The starting design was an antibody Fv modelled against the bacterial cell division protein ZapA, where it sat over a short loop and the neighbouring helices.

Target sequence: MEVKILDKEYLVACPHEAQDGLRKAAMHLDHKMREIRESGKVFGTEKIAVMAALNLTYELIEQSLSSSDTQKYVTEMNDKLDTILSNIK

Starting design: VH: EVQLVESGGGLVQPGGSLRLSCVASGFTVSDDMMNWVRQAPGKGLEWLSYIDGEEGETYYADSVKGRFTISRDNAKNSMYLQMNSLRAEDTAVYYCVRAKFQIYGPGFVYPADSWGQGTLVTVSS VL: DIVMTQSPLSLPVTPGEPASISCRSSQSLLLLGNQHLDWYLQKPGQSPQLLIYLASNRFSGVPDRFSGSGSGTDFTLKISRVEAEDVGVYYCMQNYKYNTFGQGTRLEIK

Here is the predicted structure of the unmutated complex.
């Protein structure tokens, strides 16, 4: 099946029963990436994609938070991201 | 430590041209988003233009698009605003502004944390 | 085109009293979990300075009597006890999509 993300088409192989879920995921990612691009503050498809991925991963981790163990993982990820980004300049 | 110094303002006739300069110190202009903001006498602030640090992408307010051009010279650590076809309504103090990219939680921010002193442009016949 | 509307436009305040400034946007400023609204102060004869970023975060060196709040389209800057040095024009600015300032609120001591 083909999905469109940020005006680009991708051919993705998947079982028939997974097609609706994949279509919803592609629509959600496309929407997120368009919001980032239209802010006028993040340039280049790679950087937009990285920002979208960071946002979605952060949201996923937040939804999984139900205990102190999950909060520990969030803290470790934030520390790692801060280190990586301080080195990018 | 961070300093932004504008220059090149002055009196100019309508239809004329003027080039503003902003010399930066304490940071590298190509690392951050650099902006021009103006303020007409007795009026509020208007964002005019910016240039992205990494990609060099530019944006302009509709009021100046096609007449003004933002640029930078990394070797001189400087930013410029070329203003052509000037009009009386372009009379204002012009500020050079730095905005530094930061990741913030699940997103980002560009705080405009450093402003120059401004340079006055007067367009009058 | 995002329109930013401040109220009041003029705010006379007795020293020591609280002050509150409203800023409304024509659309939500929520992007990636953050409220893309900043507050600036321009003191008489000076360049603007950043006070609050992302609706509620005080910039470095800003006194804790300044606080920001709000979400979506409605935002507020509060000064818990106004001092003489707080005189100037306060601007909100959206940075959800490009940058747009409000009209400004002139705070004066009476």
């Amino acid at each position: 099946m083909e999905v469109k993300i940020l005006d680009k088409e991708y051919l993705v192989a998947c079982p028939h029963e997974a097609q609706d879920g994949l279509r919803k995921a592609a629509m959600h990612l496309d929407h997120k990436m368009r919001e980032i691009r239209e802010s006028g503050k993040v340039f280049g498809t790679e950087k937009i994609a990285v920002m979208a991925a960071l946002n979605l991963t952060y949201e996923l981790i937040e939804q999984s938070l139900s205990s102190s163990d999950t909060q520990k993982y969030v803290t470790e990820m934030n520390d790692k991201l801060d280190t990586i980004l301080s080195n990018i300049k | 430590e961070v300093q932004l110094v504008e220059s090149g303002g002055g009196l100019v006739q309508p239809g004329g041209s003027l080039r503003l300069s902003c010399v930066a110190s304490g940071f590298t202009v190509s690392d951050d988003m650099m902006n021009w903001v103006r303020q007409a006498p007795g009026k509020g602030l208007e964002w005019l233009s910016y240039i992205d640090g990494e990609e060099g992408e530019t944006y302009y307010a509709d009021s100046v698009k096609g007449r003004f051009t933002i640029s930078r010279d990394n070797a001189k650590n400087s930013m410029y605003l070329q203003m052509n076809s000037l009009r009386a309504e372009d009379t204002a103090v012009y500020y050079c502004v730095r905005a530094k990219f930061q990741i913030y939680g699940p997103g980002f921010v560009y705080p405009a944390d450093s402003w120059g002193q401004g340079t006055l442009v007067t367009v009058s016949s | 085109d995002i329109v930013m509307t401040q109220s009041p436009l003029s705010l006379p305040v007795t020293p020591g009293e609280p002050a509150s400034i409203s800023c409304r946007s024509s659309q939500s400023l929520l992007l990636l979990g953050n409220q893309h609204l900043d507050w600036y102060l321009q003191k008489p004869g000076q360049s603007p300075q950043l006070l609050i970023y992302l609706a509620s975060n005080r910039f470095s060196g800003v006194p804790d009597r300044f606080s920001g709040s709000g979400s979506g389209t409605d935002f507020t800057l509060k000064i818990s006890r106004v001092e003489a040095e707080d005189v100037g024009v306060y601007y909100c600015m959206q940075n959800y999509k490009y940058n747009t300032f409000g009209q400004g609120t002139r705070l004066e001591i009476k």

Binder residues are labelled HC (heavy chain) or LC (light chain) and numbered sequentially along each chain, without an antibody numbering scheme. Unlabelled residues belong to ZapA.

The target loop from G40 to F43 was enclosed by CDR-H2, CDR-H3 and CDR-L3, with LC Y98 hydrogen-bonding to S39 and K41. CDR-H3 also reached the helix bearing M51, N55 and Y58, while CDR-L1 lay against K32, E35 and I36. All structures and binding outcomes described here were computed, and none was measured. Each step was compared with the baseline, the best design up to that point.

## Step 1: HC Y50E + HC G105T

HC Y50 hydrogen-bonded to the backbone of G40, and HC G105 grazed Y58. Given these changes, the variant was expected to fall short of the baseline. It could not be placed reliably on the target. Losing the tyrosine's hydrogen bond may have contributed, but neither change was tested alone.

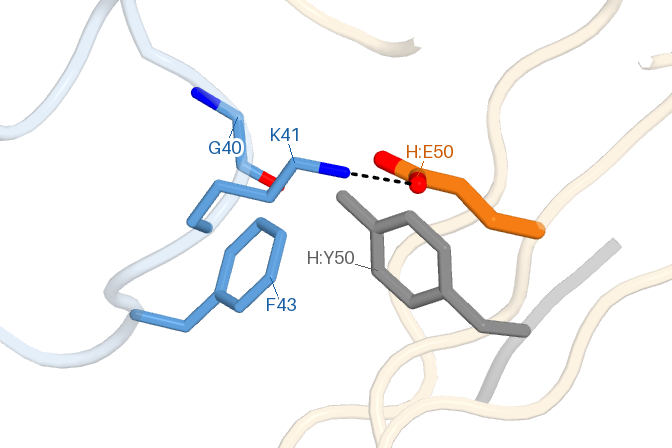
HC Y50E near G40, K41 and F43, with the old side chain in gray, the new one in orange and target residues in blue. Here and below, any dashes link polar atoms that lie close in one sampled model; only those that persist from model to model count as bonds in the text.

## Step 2: HC G105L + HC F108W + HC P111I

HC G105 offered Y58 no side chain, HC F108 rested against K41, V42 and M51, and HC P111 made no lasting contact. Predicted affinity went up, and all three changes were carried forward.

HC L105 lay against Y58, M77 and L81, and its backbone hydrogen-bonded to N78. HC W108 added I36 and S39 to the phenylalanine's contacts, while HC I111 stayed clear of the target. Greater burial of nonpolar surface was a plausible cause, although the credit could not be divided.

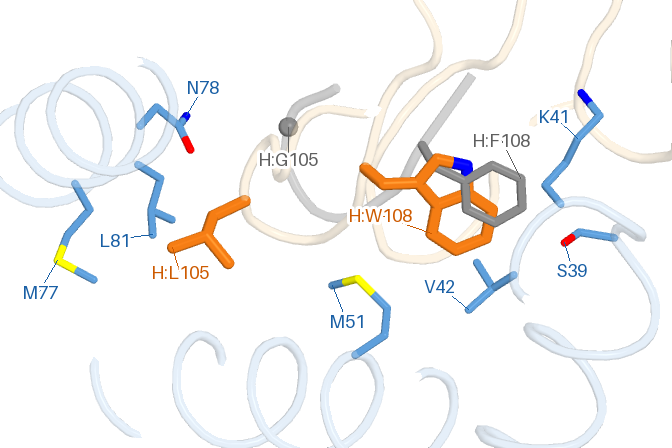
HC F108W and HC G105L with S39, K41, V42, M51, M77, N78 and L81.

## Step 3: LC L32I

LC L32 sat among K32, I36 and N55. The computed verdict on isoleucine here was greatly reduced binding, with no dependable model of the complex. Isoleucine matches leucine in size but branches closer to the backbone, so the site probably discriminated by shape.

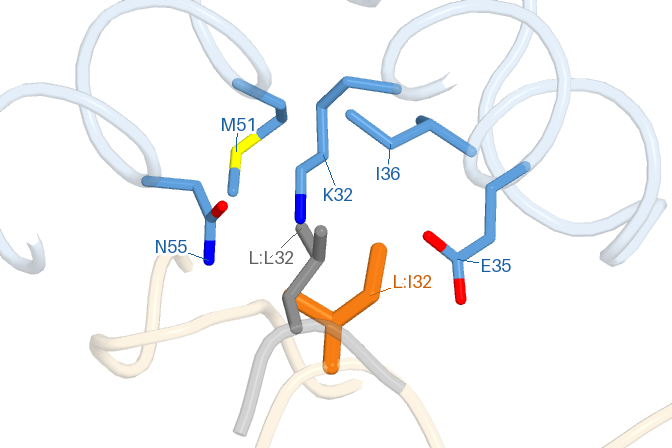
LC L32I with K32, E35, I36, M51 and N55.

## Step 4: LC L32F

The same leucine, bridging K32, I36 and N55, was replaced with phenylalanine. In the modelled complex, this was an affinity-reducing change. The ring touched the same residues, so the contacts did not explain the loss. A larger, flatter side chain may simply have fitted less well.

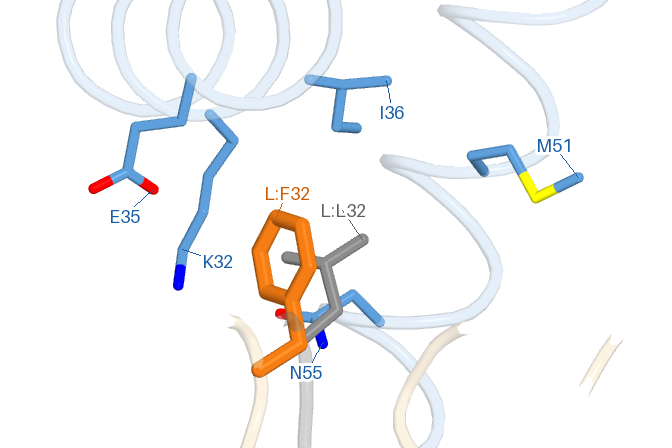
LC L32F with K32, E35, I36, M51 and N55.

## Step 5: HC W108F + LC K97R

HC W108 spanned I36, S39, K41, V42 and M51, whereas LC K97 only brushed E38 and S39. In the presence of both changes, predicted binding appeared essentially unaffected, and the baseline was kept.

The phenylalanine gave up I36 and S39, while the arginine leaned on E38 and hydrogen-bonded to its backbone. Either these effects cancelled or neither mattered much.

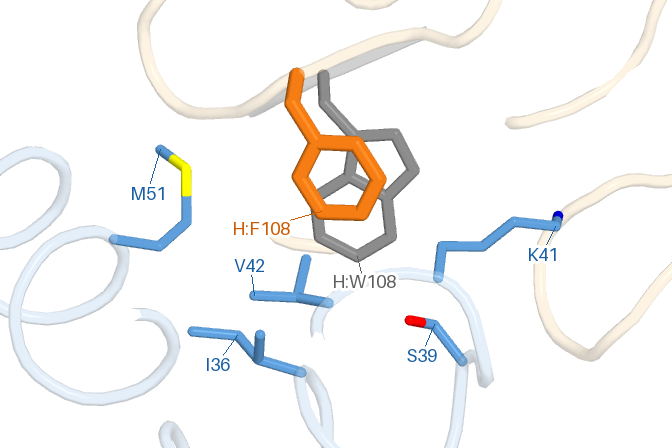
HC W108F with I36, S39, K41, V42 and M51.

## Step 6: HC I103L + HC Y110M

HC I103 touched M51, L54, L81 and L85, and HC Y110 lay along K41 and hydrogen-bonded to its backbone. The variant was expected to roughly equal the baseline and was not retained. The leucine kept only M51, and the methionine touched K41 without the hydrogen bond, suggesting that the lost interactions were dispensable.

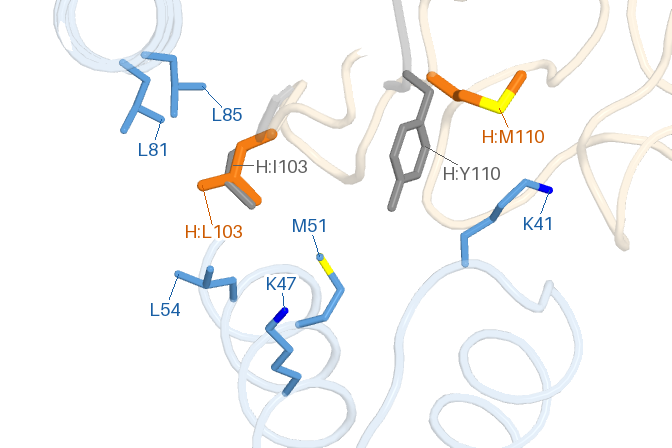
HC I103L and HC Y110M with K41, K47, M51, L54, L81 and L85.

## Step 7: HC L105S

Serine replaced the leucine that met Y58, M77 and L81 and bonded to N78 through its backbone. Predicted affinity went down. Of these partners the serine kept only Y58, and HC W108 lost I36. This single change indicated that the leucine mattered, probably because it covered a nonpolar patch that a small polar residue could not.

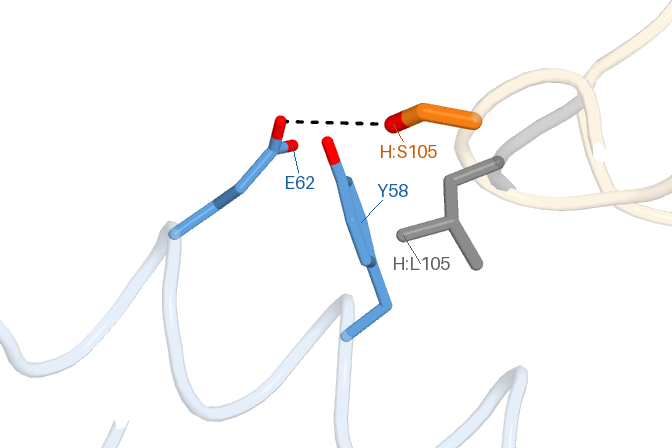
HC L105S near Y58 and E62, with the old binder superposed on the new pose.

## Step 8: LC N34L

LC N34, in CDR-L1, had no persistent contact with ZapA. The computed verdict on leucine was improved binding, and the variant became the baseline. The new residue also stayed off the target, but nearby LC L32 gained contact with M51. The benefit was therefore probably indirect, perhaps through a better seating of CDR-L1.

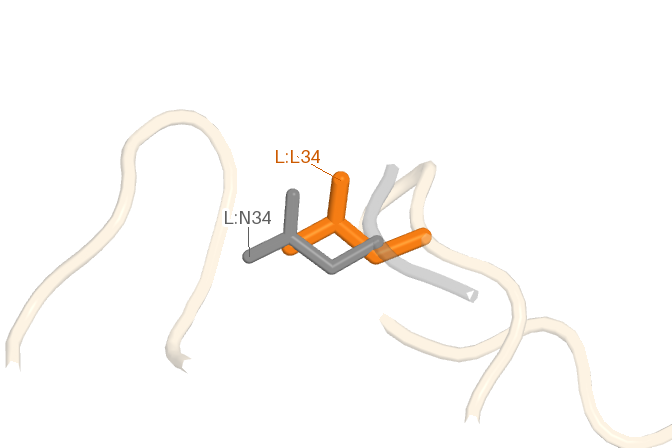
LC N34L, with no target residue close enough to be drawn.

## Step 9: HC G107F

HC G107, between two contact residues of CDR-H3, lightly touched M51. Phenylalanine here was predicted to reduce affinity sharply, and no reliable pose emerged. There may have been no room for a side chain, or the loop may have needed a backbone conformation that glycine adopts most easily.

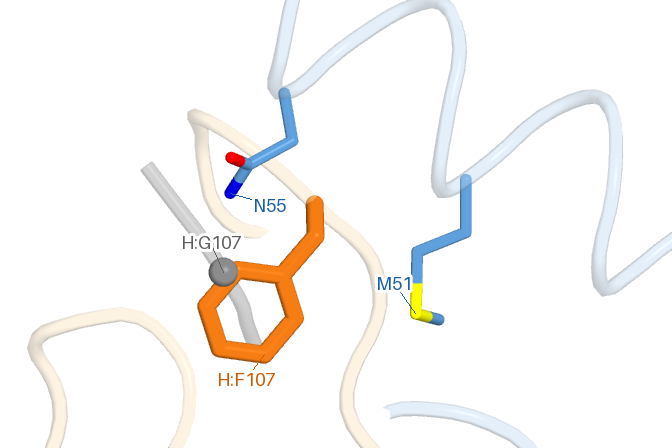
HC G107F with M51 and N55.

## Step 10: HC Y110V + LC Y96R

In the current baseline, HC Y110 rested against K41 and LC Y96 skimmed S39. With both changes present, predicted binding appeared enhanced, and the pair was carried forward.

The valine preserved the K41 contact, and the arginine formed a salt bridge with E35. Pairing a long cationic side chain with this acidic helix residue offered a likely explanation, although the valine's share was not isolated.

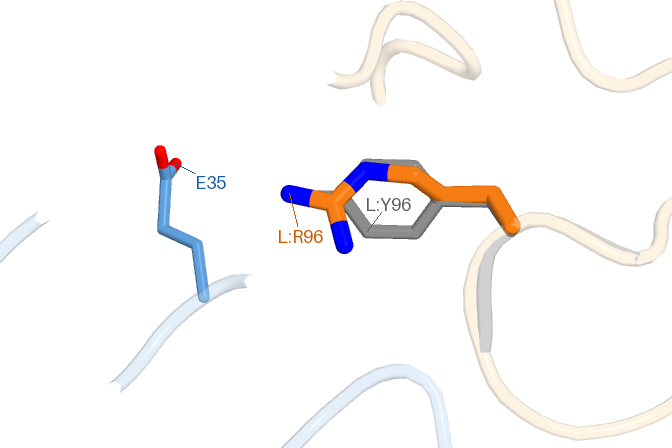
LC Y96R and E35, with the old binder superposed on the new pose.

## Step 11: HC Y50G + HC E54Q + HC I103Q

HC Y50 bonded to the G40 backbone and touched K41, HC E54 formed a salt bridge with K47, and HC I103 by now only grazed M51 and L81. Given these changes, the variant was expected to bind less well than the baseline.

The glycine lost the target, HC Q54 hydrogen-bonded to K47, and HC Q103 met M51. The binder shifted, bringing HC F101 onto M51, drawing HC W108 and LC L32 off it, and breaking the bond between LC N99 and K41. As in step 1, removal of HC Y50 was a plausible but unproven cause.

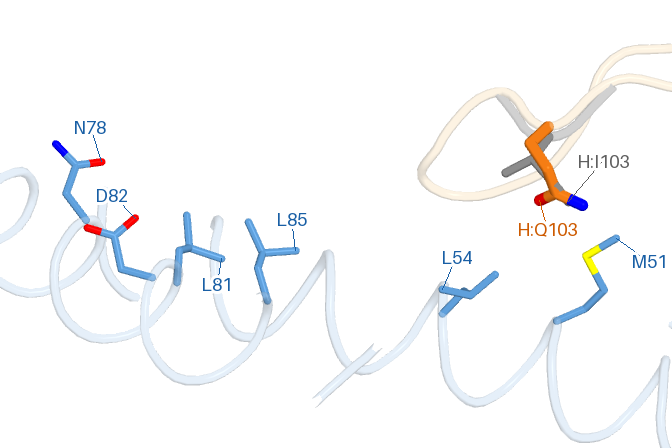
HC I103Q with M51, L54, N78, L81, D82 and L85.

## Step 12: HC L105D + LC L32F

HC L105 lay against Y58 and M77, and LC L32 against K32, I36, M51 and N55. Predicted affinity fell steeply. The aspartate sat near the like charge of D82, the phenylalanine missed M51, and HC E55 lost a salt bridge with K47. LC L32F had already been unfavourable alone, and repulsion in place of a nonpolar contact probably deepened the loss.

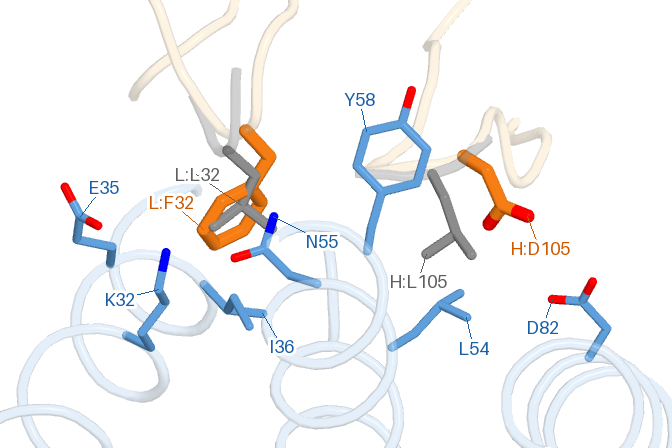
LC L32F and HC L105D with K32, E35, I36, L54, N55, Y58 and D82.

## Step 13: HC L105H + HC P106L + LC K97Y

HC L105 and HC P106 shared Y58, with the leucine also reaching M77 and the proline's backbone bonding to N55. LC K97 brushed E38, S39 and K41. The computed verdict was much weaker binding.

The histidine made no stable contact, HC L106 retained the proline's interactions, and LC Y97 remained peripheral. The pose moved, and LC L32 lost K32 and M51. Loss of the leucine's packing and of the proline's rigidity could both have contributed.

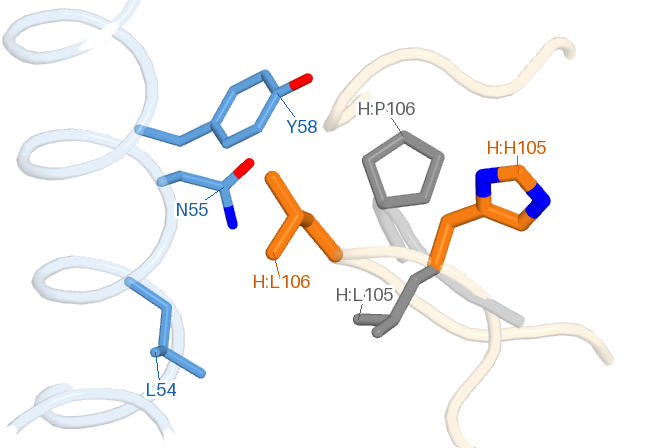
HC P106L and HC L105H near L54, N55 and Y58, with the old binder superposed on the new pose.

## Step 14: HC Y104L

HC Y104 had only a glancing contact with N78. In the modelled complex, leucine was a nearly affinity-neutral change and was not kept. It made no consistent contact, suggesting that the tyrosine had contributed little.

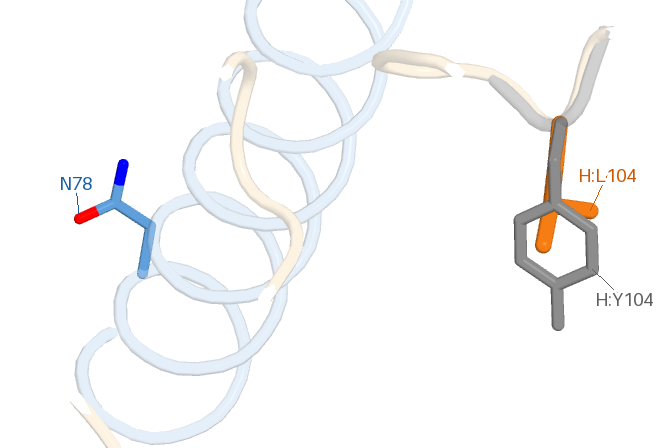
HC Y104L near N78.

## Step 15: HC Y104K + LC L31I + LC K97D

HC Y104 grazed N78, LC L31 rested on E35, and LC K97 lay at the fringe of E38, S39 and K41. In the presence of these changes, predicted binding appeared diminished.

The lysine stayed off the target, the isoleucine kept E35, and the aspartate brushed E38 and S39. Such similar contacts did not account for the decline, although an acid near E38 may have been unfavourable.

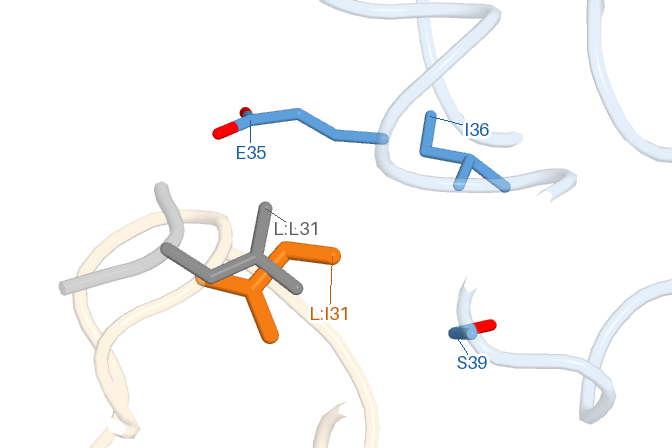
LC L31I with E35, I36 and S39.

## Step 16: HC E54Q

This change removed the charge from HC E54, which formed a salt bridge with K47. The variant was expected to roughly match the baseline, which was retained. Glutamine hydrogen-bonded to K47, apparently an adequate substitute. The loss in step 11 therefore more likely involved the other changes.

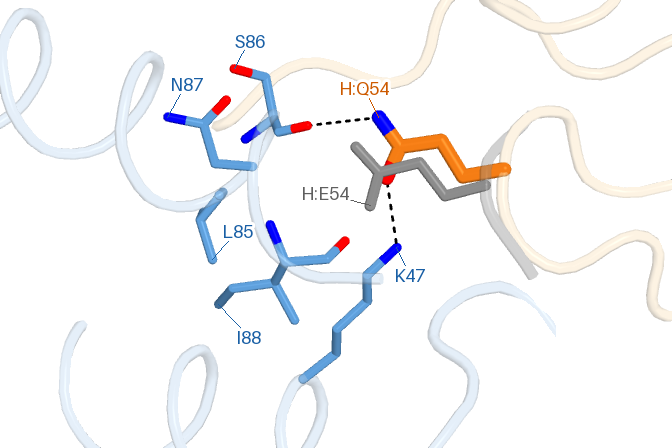
HC E54Q with K47 and the stretch from L85 to I88.

## Step 17: HC E55T

HC E55 lay against F43 and also paired with K47. With threonine, predicted affinity stayed about the same, and the baseline stood. The F43 contact survived without the salt bridge, perhaps because HC E54 remained available to K47.

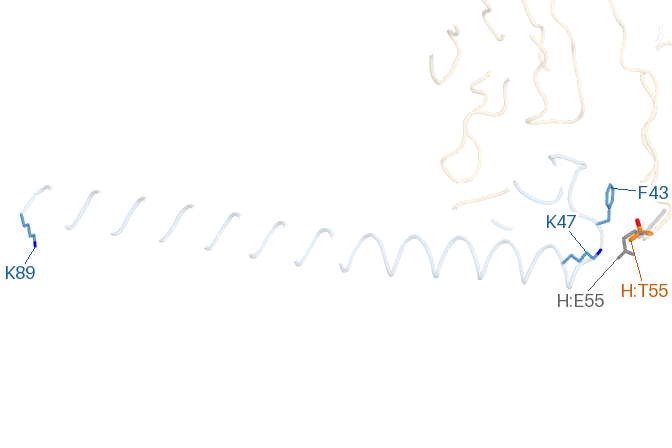
HC E55T with F43, K47 and K89.

## Step 18: HC I103S + HC G107E

HC I103 lightly touched M51 and L81, and HC G107 grazed M51. The computed verdict was greatly reduced binding.

The serine hydrogen-bonded to D82 and the N78 backbone and touched L81, while the glutamate only skimmed M51 and L81. Elsewhere, HC V110 lost K41, LC L32 lost M51, and HC E55 lost its salt bridge. The new hydrogen bonds evidently did not compensate. Together with step 9, this suggested that replacing the glycine was the main cost.

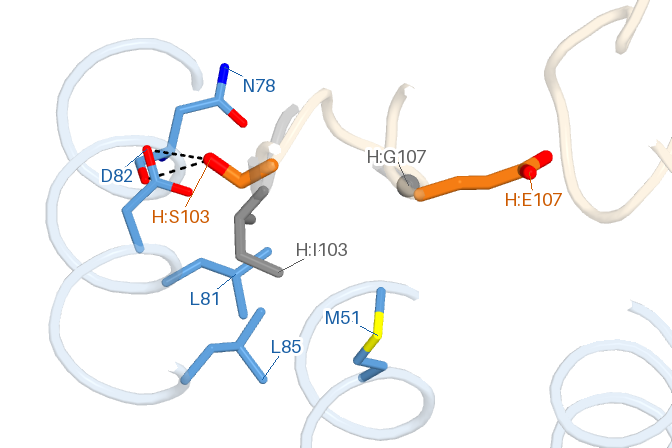
HC I103S and HC G107E with M51, N78, L81, D82 and L85.

## The resulting design

The best design was the one reached in step 10, carrying HC G105L + HC F108W + HC V110 in place of HC Y110, together with HC P111I + LC N34L + LC Y96R. Its interface was modelled with confidence, and it was predicted to bind far better than the starting design.

Final design: VH: EVQLVESGGGLVQPGGSLRLSCVASGFTVSDDMMNWVRQAPGKGLEWLSYIDGEEGETYYADSVKGRFTISRDNAKNSMYLQMNSLRAEDTAVYYCVRAKFQIYLPGWVVIADSWGQGTLVTVSS VL: DIVMTQSPLSLPVTPGEPASISCRSSQSLLLLGLQHLDWYLQKPGQSPQLLIYLASNRFSGVPDRFSGSGSGTDFTLKISRVEAEDVGVYYCMQNRKYNTFGQGTRLEIK

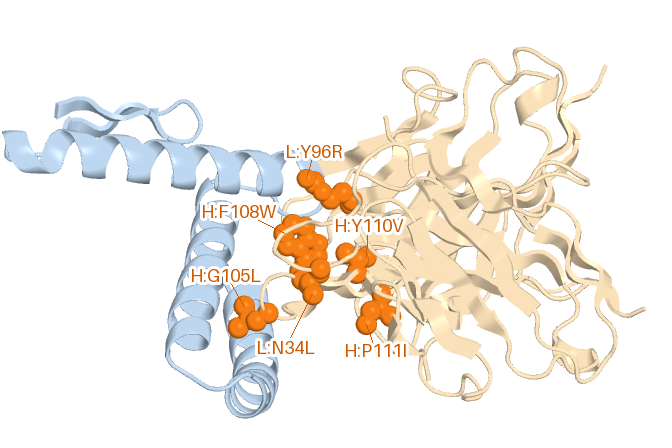
The final complex, with ZapA in pale blue, the binder in pale orange and side chains that differ from the start as orange spheres.

The predictions favoured a binder that gripped the G40 to F43 loop and covered the adjacent helices with well-fitted nonpolar side chains. HC Y50, LC Y98 and LC N99 supplied hydrogen bonds around the loop, and an aromatic residue at HC 108 joined it to M51. Leucine was preferred at HC 105, against Y58 and M77, beside the backbone bond from HC P106 to N55. It was also preferred at LC 32, among K32, I36, M51 and N55, and at LC 34, away from direct contact. Arginine at LC 96, opposite E35, belonged to a favourable pair of changes, whereas HC 54, 55, 104 and 110 tolerated some substitution.

The predictions argued against replacing HC G107, putting isoleucine or phenylalanine at LC 32, or placing a polar residue at HC 105, particularly an acid near D82. Less directly, they also argued against removing HC Y50.